# Designing a nanobody against ThiS

A surface that mixes greasy side chains, polar groups and backbone poses a chemical problem: a binder must cover the hydrocarbon while replacing any hydrogen bonds to water that it displaces. The site on the thiamine biosynthesis protein ThiS, from a Poribacteria bacterium, was such a surface, built from strands, a helix and adjoining loops. All structures and binding effects described here were computed, not measured.

Target sequence: MLDSLNHKVILVKKKNITISINGKKQEISGNIDLLQLIGSLGFDPTKPGVAVAVNCEVVPQKMWSETRINPDSEIEIIHAVQGG

Starting nanobody: EVQLVESGGGLVEAGGSLRLSCVASGLNLNNLIMAWFRQVPGQEREFVSHIRWSDGSTYYADSVKGRFTISRDNAKNAMYLQMNELKPDDTAVYYCAAINSLVVDPTDPNNVNFWGQGTQVTVSS

This is the structural model for those sequences.
């Protein structure tokens, strides 16, 4: 083989990326979406009271699973959202 | 609101034991790595132990292995550090820490996402 397909070689499912969470840079593993990231920080995505912005744009909770986290993303997480 | 509240610190003679507690609120711990760090004035915070909440796996700094045991209680949203055979070198402020489970190195204090206020442990000889 021949390498037999080194092209599919590395479906690198977890590549380390650096992101900023509430102003703190962290290197994290994985190719992840916002829902996974929010859950990894201990927030319950099924409960109200968490607002999230990515690169200064608020992302509604229902879109978190569809929002990919790219290297150098700036994530702001606010617990205890206040109603108007 | 996220809060980590430590308790259980105090003054104890060398060879004695203490049990630290950390109660978390505002967080679902199941997806976190919870940890204890400690700090002596003038030094950086030093990793002591961590526990991955989802599976209970634990890790210890070499200086505390065999003497300290980290554990969890899911029902109380609480983490504990049982400290046995205490030595004067264990004197420090002990901090509860919550770390996102995706971080590459959870022993680095710069990777901690949430800190508690700390509880003083003083071991006299």
């Amino acid at each position: 083989m021949l390498d037999s397909l080194n092209h599919k070689v590395i479906l690198v499912k977890k590549k380390n990326i650096t992101i900023s969470i509430n102003g703190k840079k962290q290197e994290i593993s994985g190719n992840i979406d916002l829902l996974q990231l929010i859950g990894s920080l201990g927030f319950d995505p099924t409960k109200p009271g968490v607002a999230v912005a990515v690169n200064c744009e608020v992302v509604p909770q229902k879109m978190w699973s569809e929002t990919r986290i790219n290297p150098d993303s700036e994530i702001e997480i606010i617990h205890a959202v206040q109603g108007g | 609101e996220v809060q980590l509240v430590e308790s259980g610190g105090g003054l104890v003679e060398a060879g004695g034991s203490l049990r630290l507690s950390c109660v978390a609120s505002g967080l679902n711990l199941n997806n976190l790595i919870m940890a204890w760090f400690r700090q002596v004035p003038g030094q950086e915070r030093e990793f002591v132990s961590h526990i991955r909440w989802s599976d209970g796996s634990t890790y210890y700094a070499d200086s505390v292995k065999g003497r300290f045991t980290i554990s969890r209680d899911n029902a109380k949203n609480a983490m504990y550090l049982q400290m046995n055979e205490l030595k004067p070198d264990d004197t420090a402020v002990y901090y509860c820490a919550a770390i996102n489970s995706l971080v590459v190195d959870p022993t680095d204090p710069n990777n901690v996402n949430f800190w508690g206020q700390g509880t003083q442990v003083t071991v006299s000889s």

Numbering is sequential along each chain and follows no antibody scheme. The nanobody's CDR1 loop lay against target residues G39 to G42, while its CDR3 loop reached both the strand around target Q26 and the helix. Each trial mutated the best nanobody so far, called the reference, which was replaced only when a variant outranked it.

1. Mutating S to F at position 101 and V to L at position 112, both in CDR3, decreased predicted affinity. S101 had made a backbone hydrogen bond with target S40, while V112 only grazed target K24 and Q26. Both side chains grew, but no reliable complex emerged to show whether crowding was responsible.

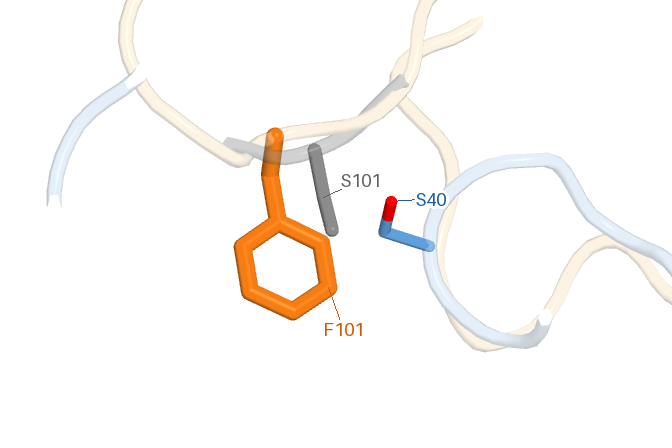
S to F at position 101 near target S40, overlaid on the reference pose, with the old side chain gray, the new one orange and target residues blue. Dashes in these pictures mark polar contacts in a single prediction; the text goes by what most predictions agree on, which may be fewer bonds.

2. L to W at position 102 and N to Q at position 111, in CDR3, were expected to reduce affinity. L102 had nestled among target I28, I32, L37 and S40, and N111 had hydrogen-bonded through its backbone to target Q26. The variant's placement was uncertain; tryptophan may have been too bulky for that largely hydrophobic patch.

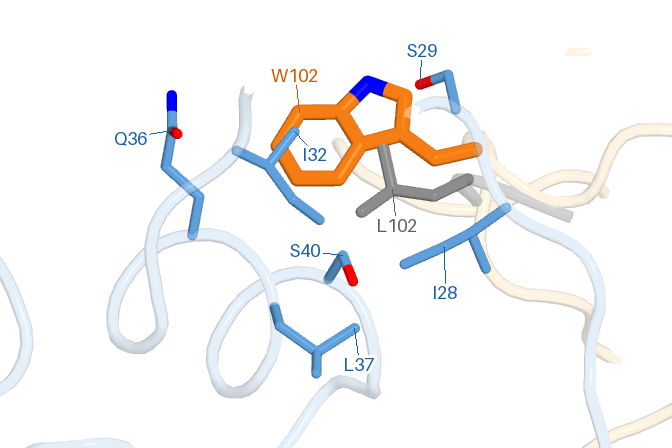
L to W at position 102, with target I28, I32, L37 and S40.

3. With N to A at position 100 and S to T at position 101, the design was inferior by the score. Alanine could not reproduce the side-chain hydrogen bond from CDR3 residue N100 to target Q26, and threonine added a branch beside the backbone bond to target S40. Without a dependable structure, neither explanation could be checked.

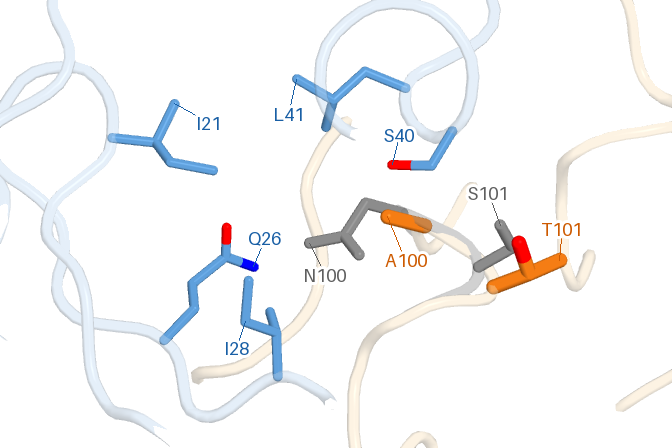
N to A at position 100 and S to T at position 101, near target Q26, S40 and L41.

4. In CDR1, N to Q at position 31 and L to M at position 32 increased predicted affinity. Q31 lay against target G39 without asparagine's hydrogen bond, and M32 covered target L41 and G42 as leucine had. V112 gained a backbone hydrogen bond to target K24, while S101 lost its bond to target S40. These exchanges did not clearly explain the gain, but both mutations entered the reference.

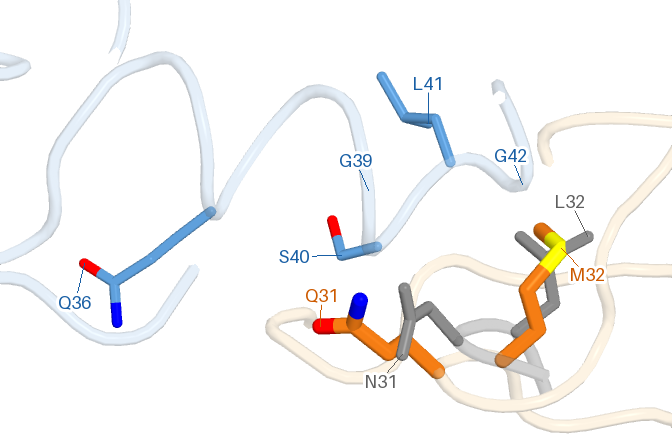
N to Q at position 31 and L to M at position 32, beside target G39 to G42.

5. Predicted affinity fell sharply with N to F at position 100 and V to S at position 103. V103 had only skimmed target E27 and I28, whereas N100 had bonded to target Q26. No credible pose was found; a large ring may have suited that polar contact poorly.

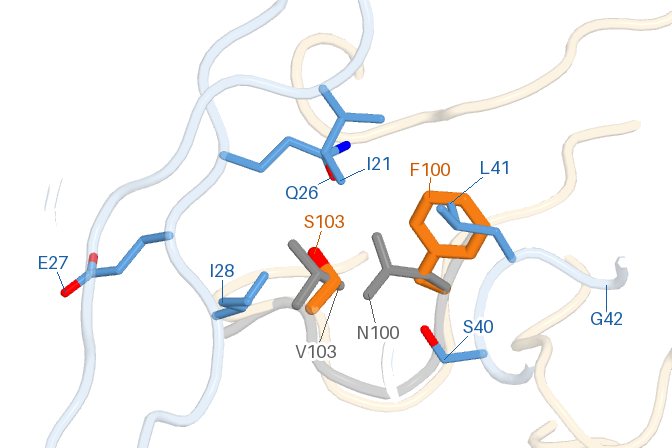
N to F at position 100 and V to S at position 103, overlaid on the reference pose near target Q26, E27 and S40.

6. Changing N to R at both positions 110 and 111 was expected to reduce affinity greatly. These CDR3 residues had lain beside target K24 and Q26. The complex was left undefined, perhaps because the arginines brought positive charge close to target K24 and K25.

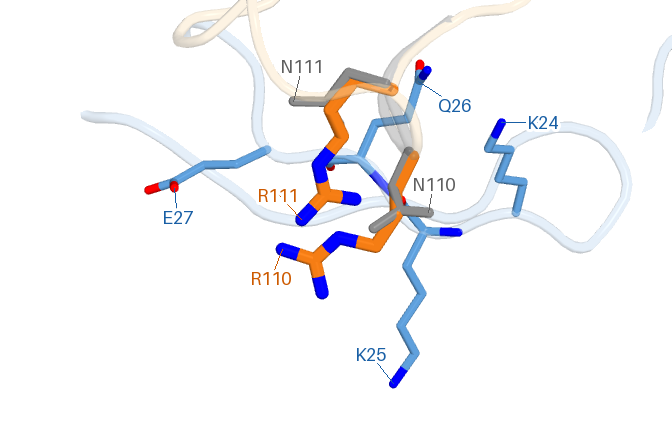
N to R at positions 110 and 111, overlaid on the reference pose beside target K24 to E27.

7. Q to K at position 31 and D to G at position 105 gave a design far inferior by the score, with no trustworthy pose. Q31 had rested on target G39, and D105 had no lasting target contact. Lysine may have lacked a charge partner, or glycine may have loosened CDR3.

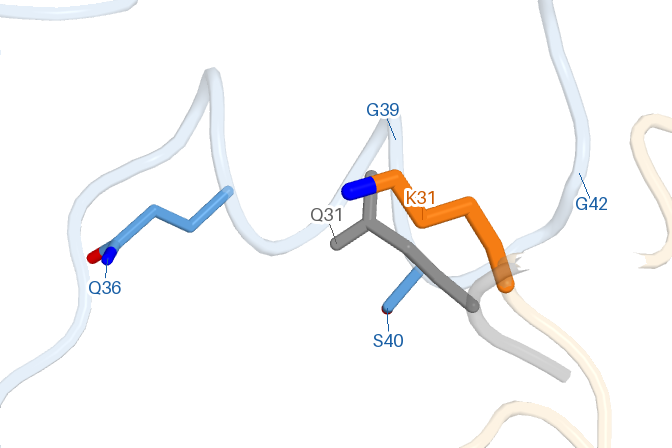
Q to K at position 31, near target G39 and S40.

8. L to E at position 27 and N to K at position 113 caused a large drop in predicted affinity. L27 in CDR1 had covered target G42, while N113 in CDR3 had bonded to target Q26 and touched target L41. No convincing complex formed, possibly because charges are costly to bury against neutral residues.

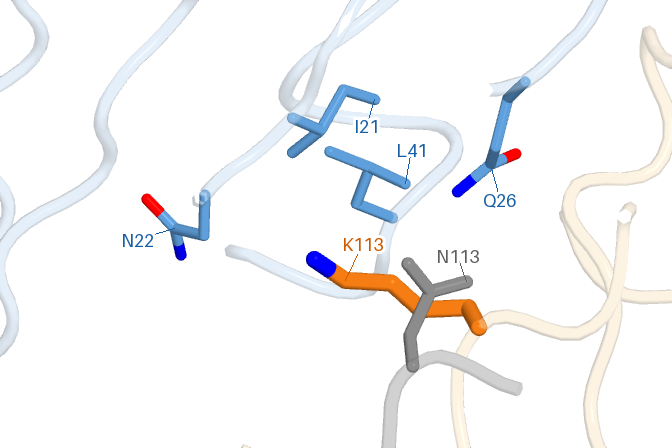
N to K at position 113, near target Q26 and L41.

9. N to T at position 28 and V to W at position 112 were expected to reduce affinity severely. The original residues had made backbone hydrogen bonds to target G42 and K24, respectively. Branching or bulk might have disturbed these, but the variant could not be placed reliably.

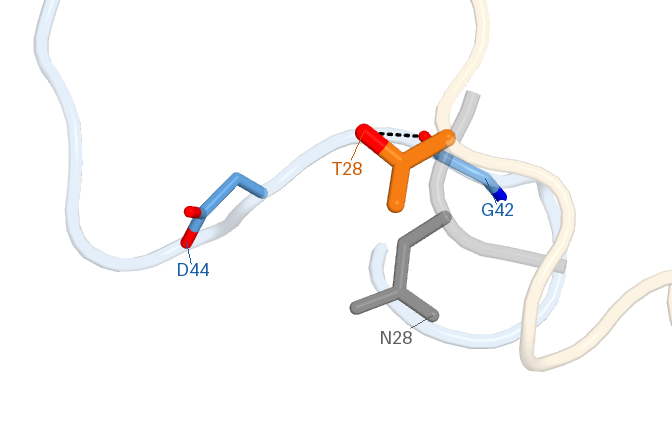
N to T at position 28, near target G42 and D44.

10. Combining Q to K at position 31 with N to L at position 100 decreased predicted affinity steeply. Leucine could not replace the hydrogen bond from N100 to target Q26, and lysine again added charge near target G39. The unresolved pose left their contributions unclear.

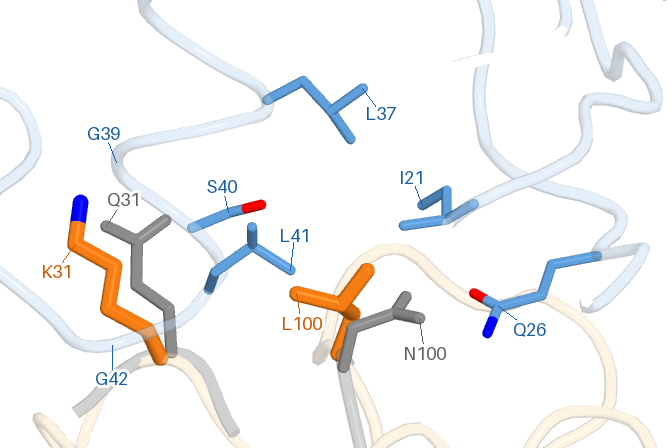
Q to K at position 31 and N to L at position 100, near target Q26, G39 and S40.

11. N to S at position 28 and F to H at position 114 were expected to enhance affinity. S28 preserved the backbone bond to target G42. In CDR3, H114 gave up phenylalanine's packing on target F43 and only brushed target L41. N113 lost its contact with target L41, but N100 gained a hydrogen bond to target S40, which may have helped. Both mutations were carried forward.

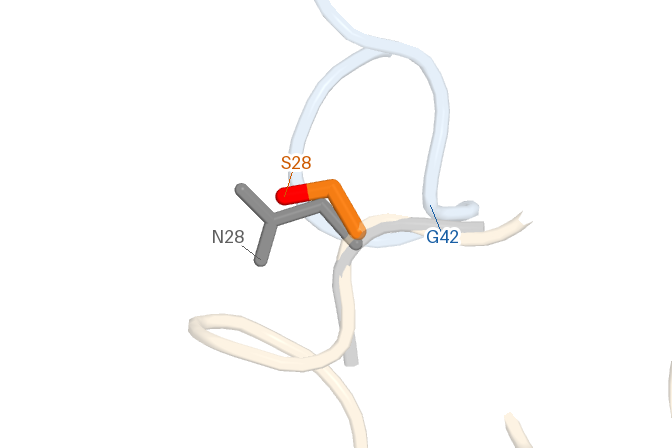
N to S at position 28, beside target G42.

12. L to M at position 102 and N to Q at position 111 left predicted affinity essentially unchanged. M102 kept leucine's contacts except with target L37. Q111 added a hydrogen bond to the backbone of target E27, while V112 lost its bond to target K24. Gains and losses may have cancelled, and the reference stood.

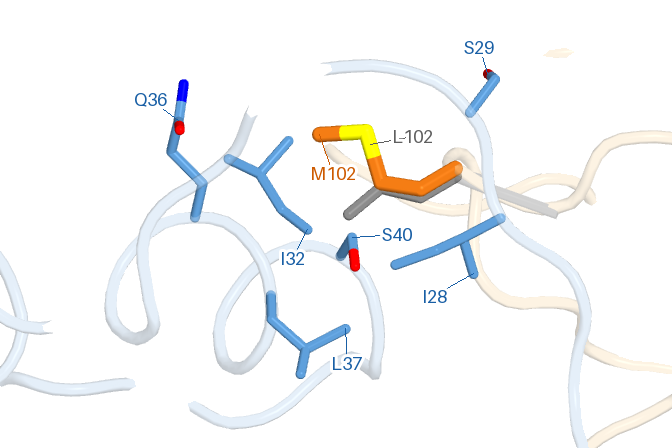
L to M at position 102, among target I28, I32, L37 and S40.

13. Predicted affinity increased with N to S at position 100 and V to I at position 104. S100 kept the hydrogen bond to target S40, though not the one to target Q26. I104, in CDR3, retained valine's packing on target N16, E27 and I28. Q31 and M32 now touched target S40, and N113 regained target L41, suggesting a closer fit. This variant became the reference.

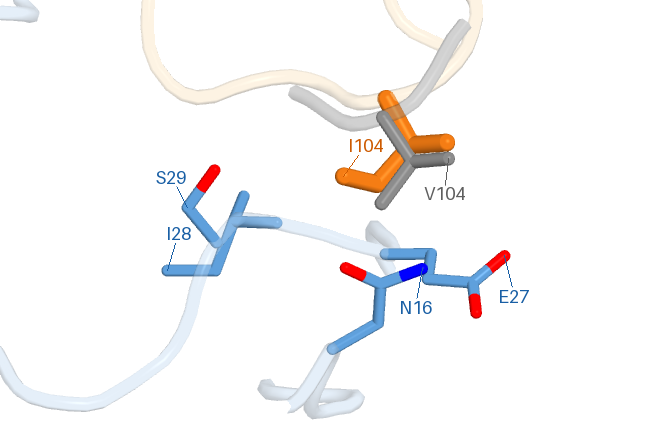
V to I at position 104, against target N16, E27 and I28.

14. Q to K at position 31 with L to R at position 102 was far inferior by the score. Q31 had lain on target G39 and S40, and L102 had filled the patch around target I28, I32 and L37. No firm pose emerged; arginine's charge probably suited that greasy surface poorly.

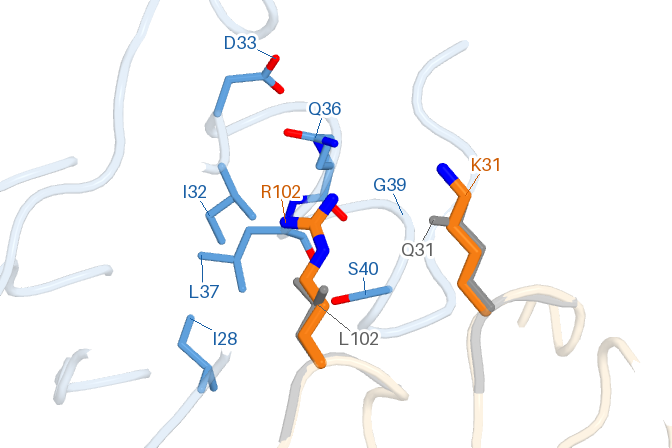
Q to K at position 31 and L to R at position 102, overlaid on the reference pose near target I28, L37 and S40.

15. L to T at position 27 and I to K at position 104 greatly decreased predicted affinity. T27 added a hydrogen bond to the backbone of target G42, and K104 formed a salt bridge with target E27. However, isoleucine's packing on target N16 and I28 disappeared, and the new polar contacts apparently did not compensate.

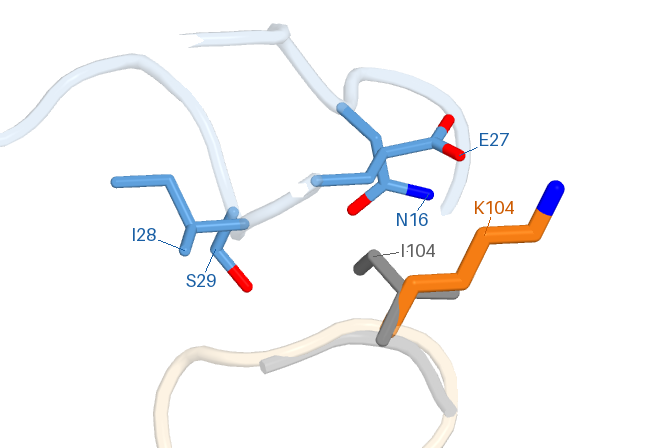
I to K at position 104, near target N16, E27 and I28.

16. I to K at position 104, paired with N to T at position 111, was expected to reduce affinity. The salt bridge to target E27 formed again, and H114 reached target F43. Yet K104 missed target I28, L102 left target I32, and T111 lost the backbone bond to target Q26. Both lysine variants thus sacrificed hydrophobic packing.

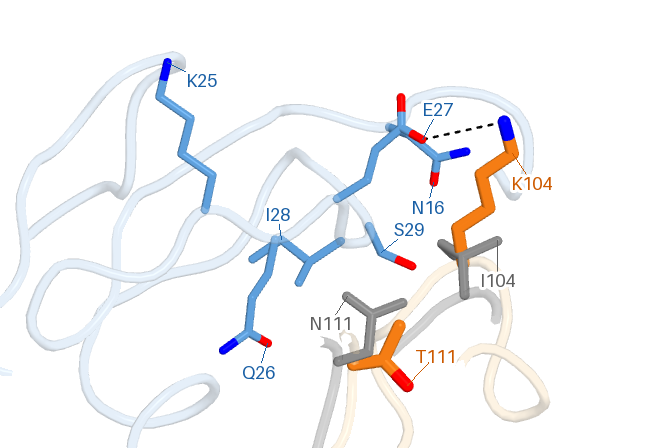
I to K at position 104 and N to T at position 111, near target Q26, E27 and I28.

17. Predicted affinity declined with L to M at position 102 and N to Q at position 110. Q110 preserved a backbone bond to target K24. M102 gained target Q36 but lost target I28 and L37, suggesting that branched leucine filled the patch better.

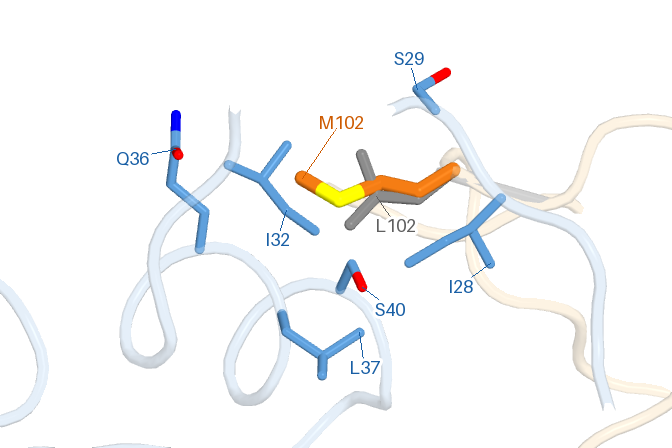
L to M at position 102, with target I28, Q36 and L37.

18. Q to T at position 31 and V to H at position 103 were expected to reduce affinity drastically. Threonine may have been too short to copy glutamine's packing on target G39 and S40. V103 had made only glancing contact, and the lack of a reliable complex left histidine's role unknown.

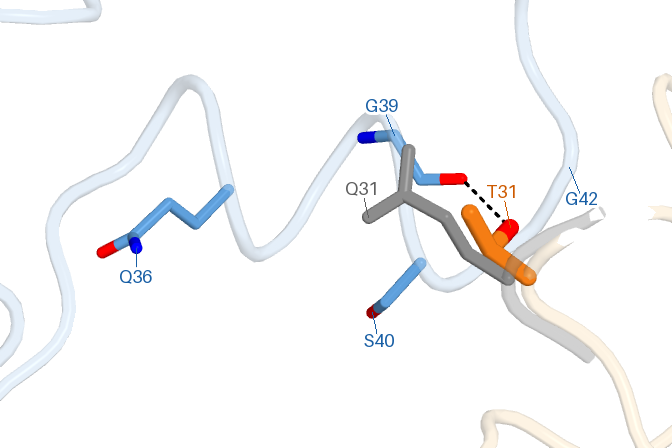
Q to T at position 31, near target G39 and S40.

19. Reverting Q to N at position 31, alongside V to S at position 103, lowered predicted affinity substantially. N31 scarcely reached target G39 and S40, and S103 only brushed target E27. L102 lost target I28 and N111 lost its bond to target Q26, hinting that CDR3 had shifted.

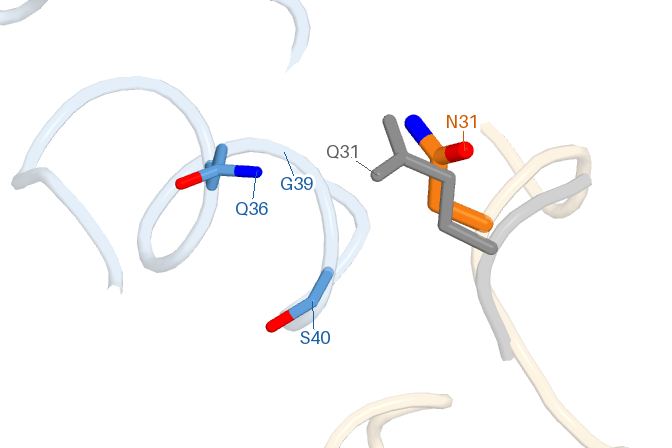
Q to N at position 31, beside target G39 and S40.

The best design came from trial 13 and carried S28, Q31, M32, S100, I104 and H114 from trials 4, 11 and 13. It was far superior to the start by the score, and its interface was predicted with confidence.

Final nanobody: EVQLVESGGGLVEAGGSLRLSCVASGLSLNQMIMAWFRQVPGQEREFVSHIRWSDGSTYYADSVKGRFTISRDNAKNAMYLQMNELKPDDTAVYYCAAISSLVIDPTDPNNVNHWGQGTQVTVSS

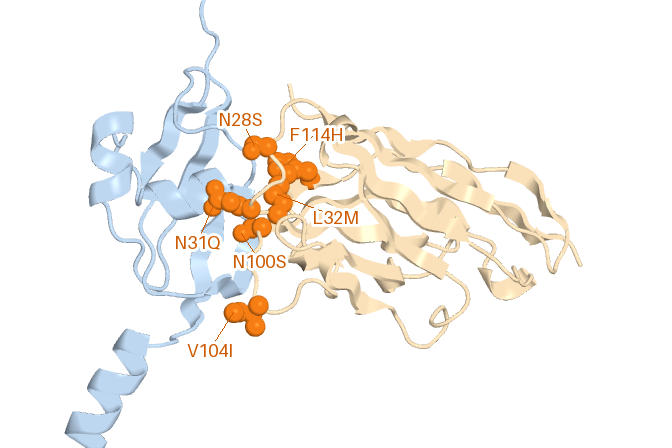
The final complex, with the target pale blue, the nanobody pale orange and mutated side chains as orange spheres.

Because mutations came in pairs, preferences at single positions remained inferences. In CDR3, the predictions favored branched hydrophobic side chains at positions 102 and 104: leucine against target I28, I32 and L37, and isoleucine against target N16, E27 and I28. They also favored a small polar residue at position 100, bonded to target S40. Backbone hydrogen bonds joined positions 102 and 104 to target S29 and E27, and positions 110 to 112 to target K24 and Q26, with N113 also bonding to target Q26.

In CDR1, the predictions favored uncharged residues across target G39 to G42: leucine at 27, serine at 28, glutamine at 31 and methionine at 32. H114 of CDR3 added a hydrogen bond to the backbone of target L41. They disfavored variants with large aromatic rings at positions 100 to 102 or 112, those replacing V103, and every variant that introduced a charged side chain, even when it made a salt bridge.